# Designing a minibinder against a bacterial DUF86 protein

The target is a bacterial protein containing a DUF86 domain. Its site is mostly helical, with a hydrophobic patch bordered by acidic residues and lysines. All structures and outcomes here are computed, with no experimental check.

Target sequence: MTIDRDRTLANHILDAADAIELFVSELSIVEFAENDLVKSAVVKKFEIIGEAANKLSSSFKEAHSQIPWKDIIGMRNFLIHDYTGIDYEGVWNTIEIHLPRLKDDLEALRYTEEDKLNFS

Starting binder, 74 residues: SEILEEFLNEAKKYASPEAYEVYKKKVEKFIKEGGEDTYEKVKERIKKAIRLKEKGVVDNEEYSVIFAIIASLL

Here is the predicted structure of the unmutated complex.
């Protein structure tokens, strides 16, 4: 079902966003810039977010048009480009400004493992 | 506390032995001297980290990075 798949993808986005917040909690931009492990982990989670957003149905994206889906899907290409390196300032700005808005917009779709069992 | 014990149990399984000993000493010091505000921040992060690991959202390396971050609050 498209609605069930879209909600599953939205929860993948929410979970990846939660992980990003844990990775960067209590860090300054300077500390983030100096931490290759955290930078790599954060970028991996943004790739997951972009992939999930790309797979969302057109009807879901139209129903949530306040979310800048093109920017979210294209974020991977902006933040990583093969071996050219990570734009850590761009990544940090995305974490501070865009990630909280994305989470707020999708939060109502969040479910627990118990809720998953009740989907029928 | 129960949540700090769970943090150490997870760290024993996934962090290096050297890191685990550091975290253990930090927890012991925190139990004696730590404040309520820091405890609430740490508790929230431990709970979230465990849940994300259980759901498969973070792998072992990422989980170890989170331990180091949580320990930095202690």

The target's patch includes A19, L22, F23 and L37. Around it lie the acidic D15, D18 and E26 and the basic K44 and K45. The binder meets this surface with helix 3, helix 4 and the loop between them.

Each design is compared with the reference, the best design so far, from which it is made. Substitutions are always in the binder, and below, residues belong to the binder unless marked as the target's.

## Helix 3 and the adjoining loop

What happens with R45L+K55E, both in helix 3?

The design ranks far lower. L45 still rests on target L22 but cannot keep arginine's hydrogen bond to target S25 or its salt bridge to target E26. K55 pairs with target D15, whereas E55 puts a like charge beside it. New salt bridges, including E55 to target K116, apparently do not compensate.

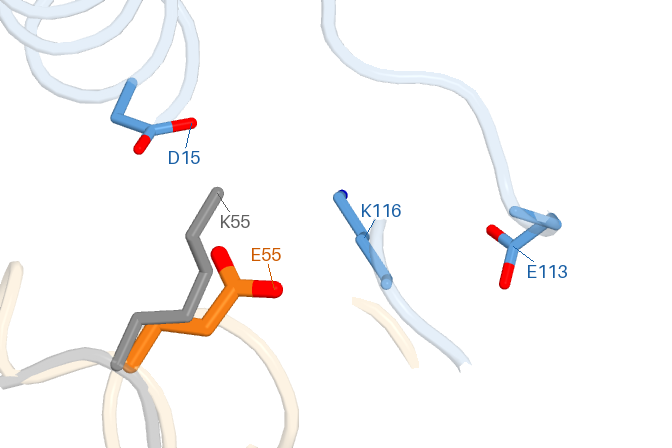
K55E near target D15, E113 and K116, with the old side chain gray, the new one orange and target residues blue. These views use one predicted model apiece and draw its polar contacts as dashes; the description keeps to bonds found in a majority of the models.

How does K48R+D59S+E62D fare?

It is computed to be strongly unfavorable, and the binder shifts. R48 leaves target D18 for target S25 and E26. In the loop, S59 gives up the salt bridge to target K44, and the shorter D62 in helix 4 keeps target K45 but loses target K44 and A41. Leaving that lysine unpaired may contribute.

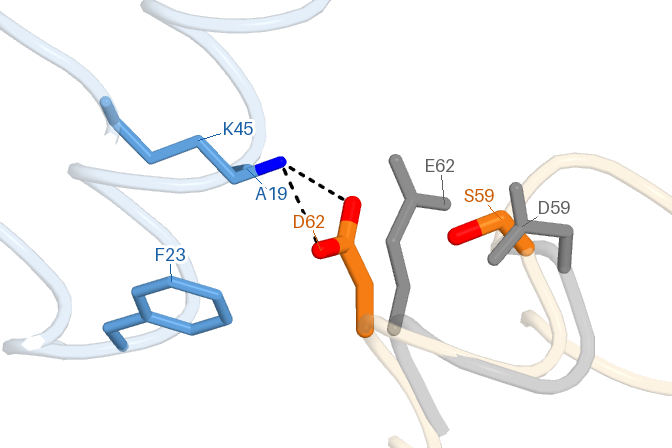
E62D and D59S near target A19, F23 and K45, with the old binder laid onto the new pose.

What does L52Y+D59Q+L73K do?

This design is predicted to bind much more weakly, and it has no reliable placement on the target. In the reference, L52 sits against target D15, D18 and A19, where tyrosine may be too bulky. Glutamine also removes the charge facing target K44, and lysine replaces the leucine against target E26, so the cause cannot be singled out.

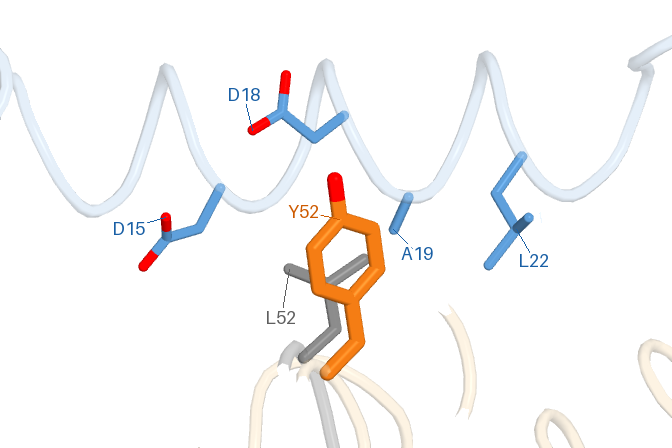
L52Y beside target D15, D18, A19 and L22.

What comes of V57M+D59F+V65A?

The ranking falls sharply and the pose moves. M57 keeps the loop's backbone hydrogen bond to target K45 and reaches further, to target A16 and I48. However, F59 only grazes target K44 and K45, with no salt bridge, and A65 nearly loses target L37. The loop's extra packing may be a poor trade for its charge.

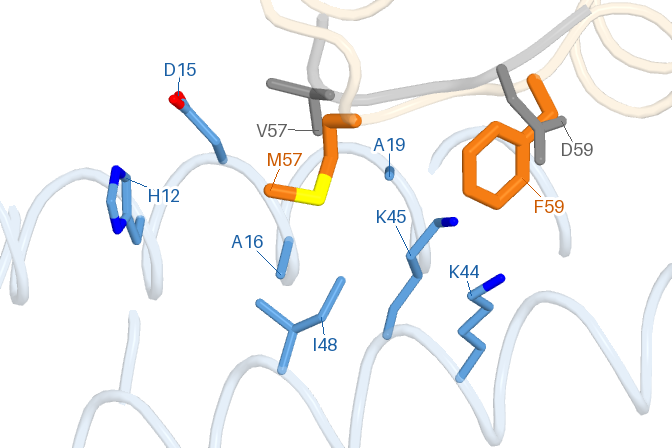
V57M and D59F among target D15, A16, K44, K45 and I48.

How does helix 3 respond to K48Y+L52N?

The pair is computed to be highly unfavorable, leaving the binding mode uncertain. The original K48 and L52 together cover target D15, D18, A19 and L22. Tyrosine removes a positive charge near those acids and asparagine removes a hydrophobic surface, either of which could matter.

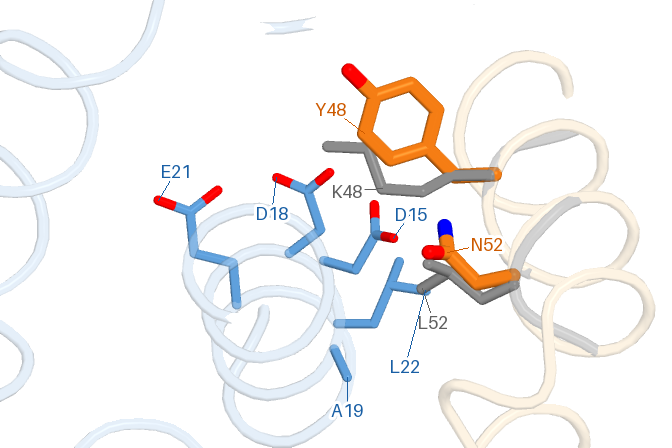
K48Y and L52N near target D15, D18, A19 and L22, with the variant laid onto the earlier design's pose.

## Across the helices, from target D15 to E26

What is the effect of R45K+V65I, one in each contacting helix?

The design ranks higher and becomes the reference, carrying both substitutions forward. K45 preserves arginine's contacts with target L22, S25 and E26, and I65 stays on target L37. Elsewhere, K41 pairs with target E26, V58 meets target F23, and I69 moves from target F23 to L27. The gain may come from this resettling, but neither substitution can take sole credit.

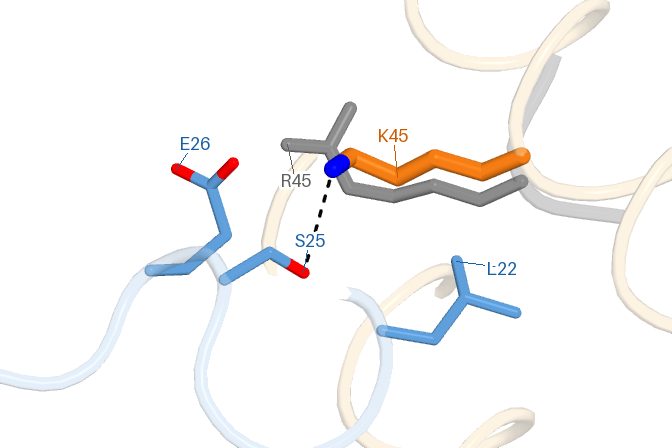
R45K beside target L22, S25 and E26.

Where does K45F+L52G+D59E rank?

It ranks far below the reference, with an altered pose. F45 lies on target L22 and E26 but offers no hydrogen bond or charge. G52 has no side chain to cover target A19, and E59, though still acidic, loses target K44. K55 also parts from target D15, which suggests that this end of the interface loosens.

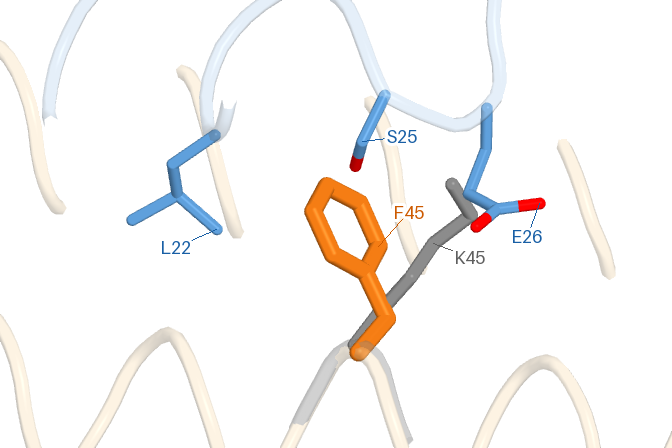
K45F near target L22, S25 and E26, with the old binder laid onto the new pose.

What follows from K48R+D59Q+E62R?

Predicted binding is much weaker, and no dependable pose emerges. In the reference, D59 pairs with target K44, and E62 with target K44 and K45. Neutralizing one acid and reversing the other probably turns attraction into repulsion, though the bulkier R48 may also contribute.

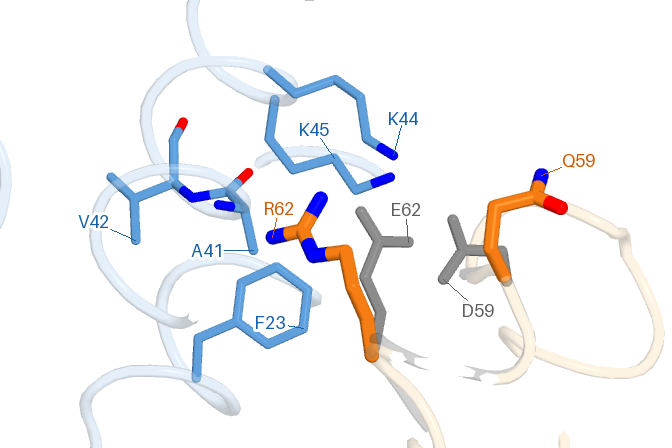
E62R and D59Q near target F23, K44 and K45, with the variant laid onto the earlier design's pose.

And K41R+K48R+V58N?

This too ranks far lower, with the binder's position unresolved. The arginines preserve the charges of K41, which pairs with target E26, and K48, which lies across target D18 and L22, but they change the shape. In the loop, a polar asparagine may be ill suited to replace the valine against target F23.

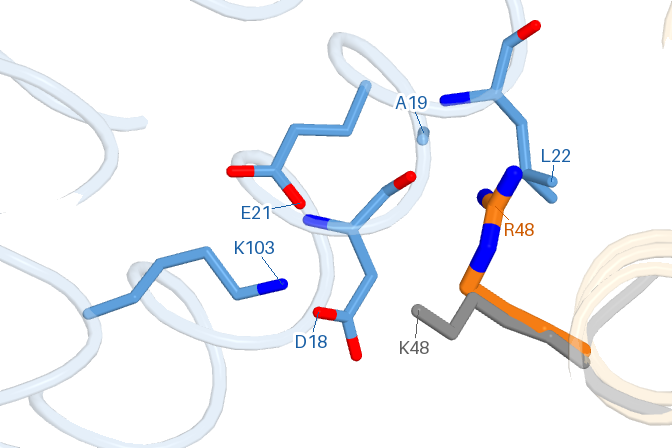
K48R near target D18, L22 and K103, with the variant laid onto the earlier design's pose.

How does K48E+L52E+L73R compare?

It is computed to be very unfavorable. E48 keeps target L22 but leaves target D18, while E52 brings a like charge near that aspartate and loses target A19. K41 and K45 also lose their pairing with target E26. R73 gains a salt bridge to target E31 and a hydrogen bond to the backbone of target E26, but adding acids opposite an acidic surface likely costs more.

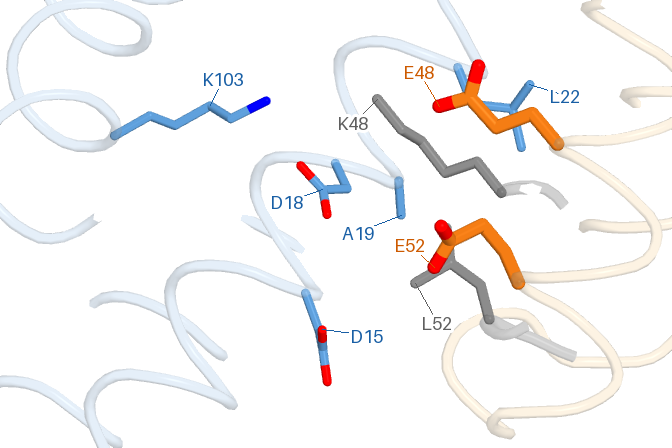
L52E and K48E facing target D15, D18, A19, L22 and K103.

## Helix 4 and target L27, E31 and L37

What does E61I+I69M+S72K do along helix 4?

The design is predicted to bind more tightly, and the reference now takes on all three substitutions. Where E61 has no lasting contact, I61 meets the hydrophobic target L37. S72 only brushes target E26, whereas the longer K72 lies against it and pairs with target E31. M69 keeps target L27, and I65 adds target F23. Extending the interface with matching chemistry plausibly explains the gain, even though K45 loses its salt bridge to target E26.

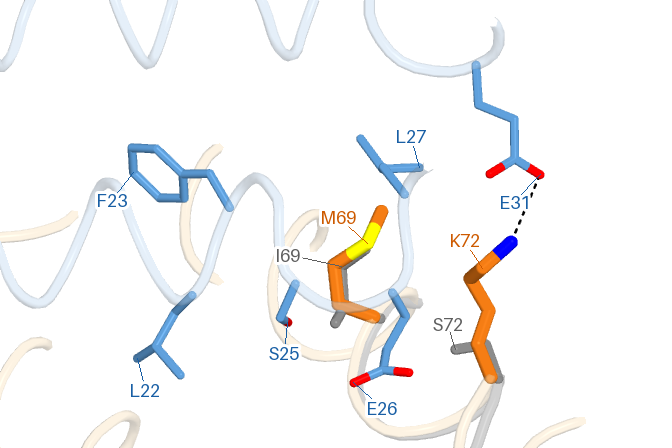
I69M and S72K near target F23, E26, L27 and E31.

What about E62D+I65F+L73N in the same helix?

The result ranks much lower. D62 stays on target F23 but loses the salt bridge to target K45, and D59 separates from target K44. F65 keeps target F23 and V38, yet both it and I61 come off target L37. N73 adds a hydrogen bond to target E26. A shorter acid and a bulky ring may together unseat the start of helix 4.

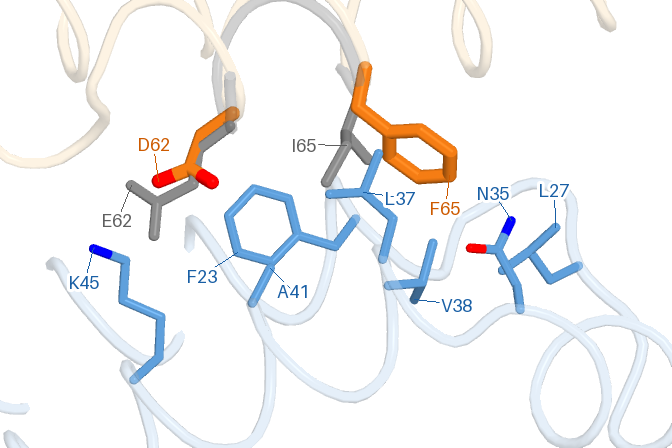
I65F and E62D near target F23, L37, V38 and K45.

Does M69I+L73A change the ranking?

It ranks about the same, so the reference stays. I69 touches target F23 and E26 as well as L27, A73 still reaches target E26, and K45 regains its polar contacts with target S25 and E26. The added contacts bring no clear benefit, and leucine appears dispensable at 73.

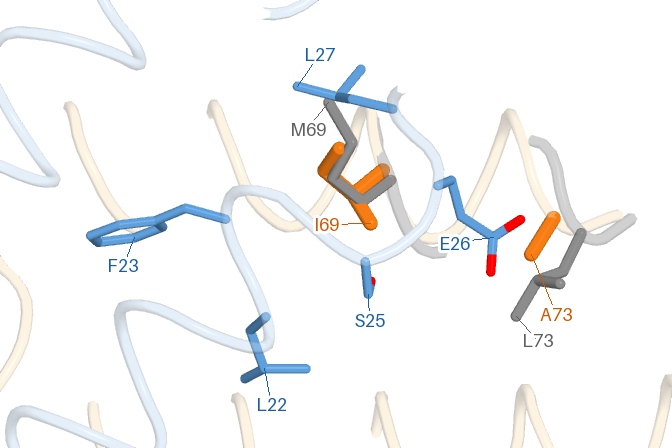
M69I and L73A near target F23, E26 and L27.

How does K45T+M69Y turn out?

Predicted binding is weaker. The short T45 hardly reaches target L22, which lysine rests against. Y69 trades target L27 for target L22, S25 and E26, while K72 stops lying against target E26. Either the lost reach at 45 or a poorly fitting ring at 69 could be responsible.

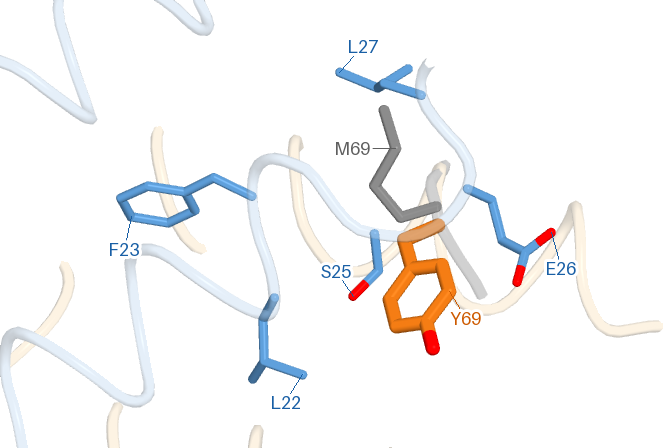
M69Y beside target L22, S25, E26 and L27.

What results from I61M+L73F?

The computed effect is about neutral, and neither substitution is kept. M61 takes over isoleucine's contact with target L37, and F73 takes over leucine's with target E26. Both positions seem to have room for more than one hydrophobic shape.

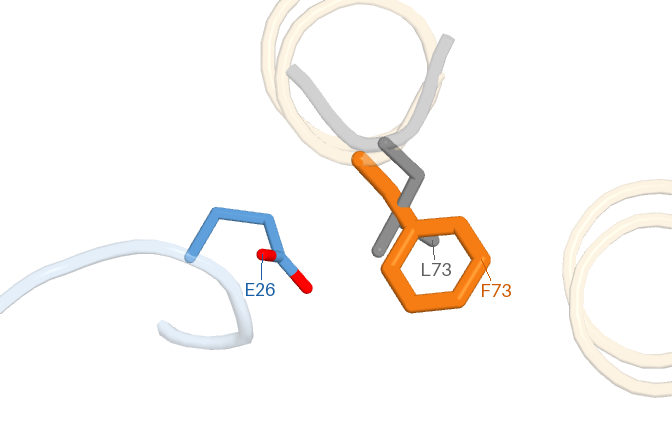
L73F beside target E26.

## Around the target's hydrophobic patch

How does the interface take K45R+L52K+I61V?

The combination is computed to be strongly unfavorable. R45 restores bonds to target S25 and E26, and V61 still meets target L37. K52 forms salt bridges with target D15 and D18, but loses target A19 and approaches the like charge of target R110. With the other substitutions conservative, L52K is the likeliest cause: this position seems to need leucine's nonpolar fit more than a complementary charge.

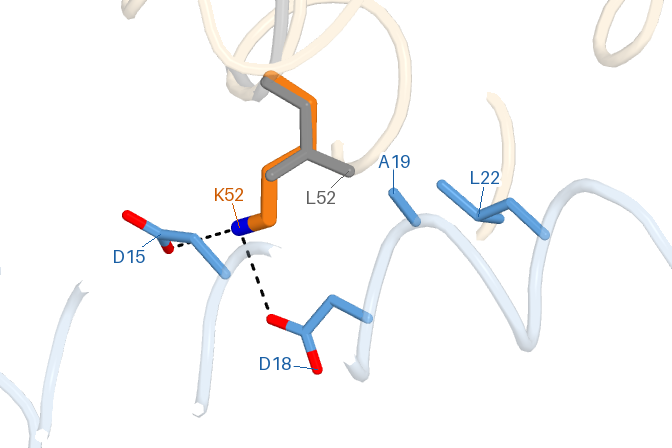
L52K against target D15, D18, A19 and L22.

Where does I66V+M69L+L73F land?

It ranks lower. The smaller V66 still touches target L22 and F23, L69 meets target F23 and L27, and F73 stays on target E26. Further along the helix, I61 loses target L37 and I65 loses target F23 and V38. Since F73 is tolerated alongside M61, the change at 66 or 69 more likely disturbs how the helix sits.

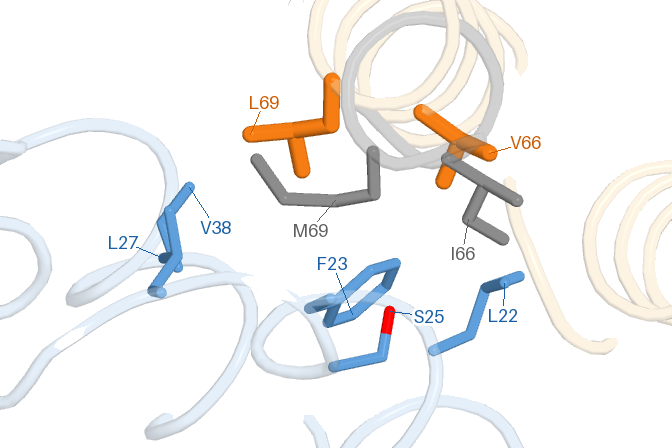
M69L and I66V near target L22, F23, L27 and V38.

What does R51Q+I65A bring?

The ranking is essentially unchanged, and the reference stands. Neither arginine nor glutamine at 51 holds a steady contact. A65 gives up target F23 and V38 and only skims target L37, while E62 gains target A41. The contacts do not readily explain why losing so much packing costs so little.

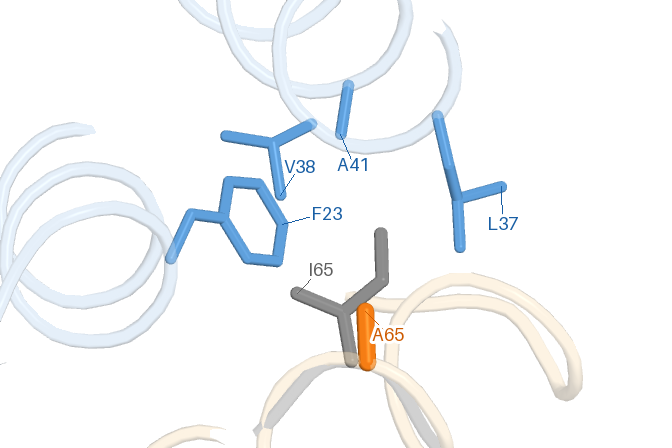
I65A near target F23, L37, V38 and A41.

What is the outcome of N60D+M69I?

Predicted binding is similar, and the pair is not adopted. Position 60 in helix 4 has no persistent target contact with either side chain. I69 spreads over target F23, S25, E26 and L27, and K45 again pairs with target E26. Isoleucine and methionine thus look roughly interchangeable at 69.

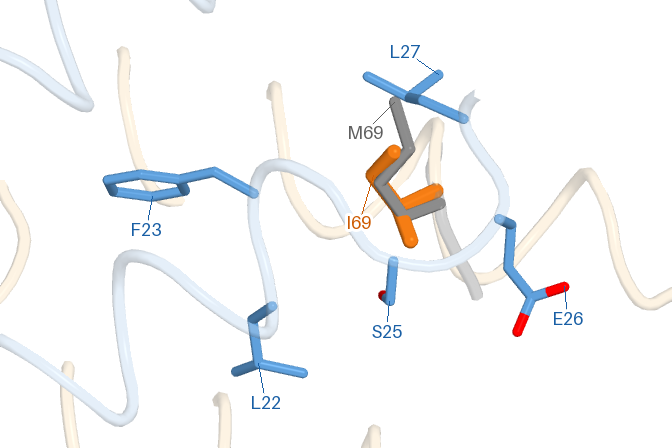
M69I beside target F23, S25, E26 and L27.

## The whole interface

The best design overall carries R45K+E61I+V65I+I69M+S72K. It ranks far higher than the starting binder, and its interface is predicted with confidence.

Final sequence: SEILEEFLNEAKKYASPEAYEVYKKKVEKFIKEGGEDTYEKVKEKIKKAIRLKEKGVVDNIEYSIIFAMIAKLL

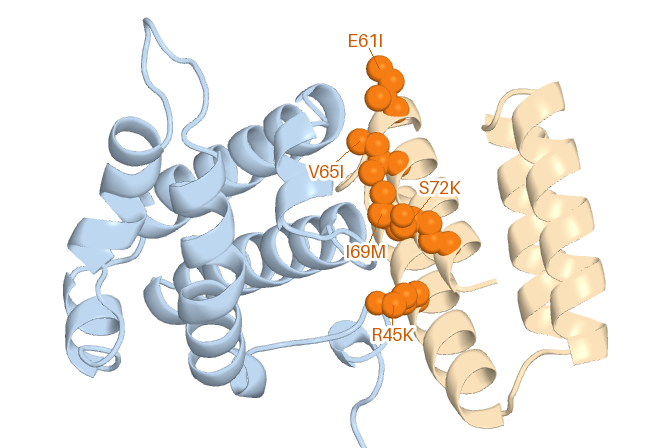
The final complex, with the target pale blue, the binder pale orange and side chains that differ from the start as orange spheres.

What does this target want from a binder?

The predictions favor a hydrophobic center with matched charges around it, although substitutions come in groups and each position's role is inferred. On helix 3, they favor L52 against target A19, K48 across target D18 and L22, and a long basic side chain at 45. K41 and K55 pair with target E26 and D15. In and beside the loop, D59 and E62 answer target K44 and K45, while V57 supplies a backbone hydrogen bond and V58 covers target F23.

On helix 4, the preferred arrangement has isoleucine or methionine at 61 on target L37, I66 on target L22 and F23, methionine or isoleucine at 69 on target L27, and K72 reaching target E31. Positions 51, 60 and 73 appear more forgiving, and 65 tolerates alanine in the final background.

The predictions argue against replacing K48, L52, D59 or E62, even with similar residues, since every design that does so ranks far lower. They also disfavor acids facing target D15 and D18, a positive charge facing target K44 and K45, and possibly aromatic rings at 65 or 69.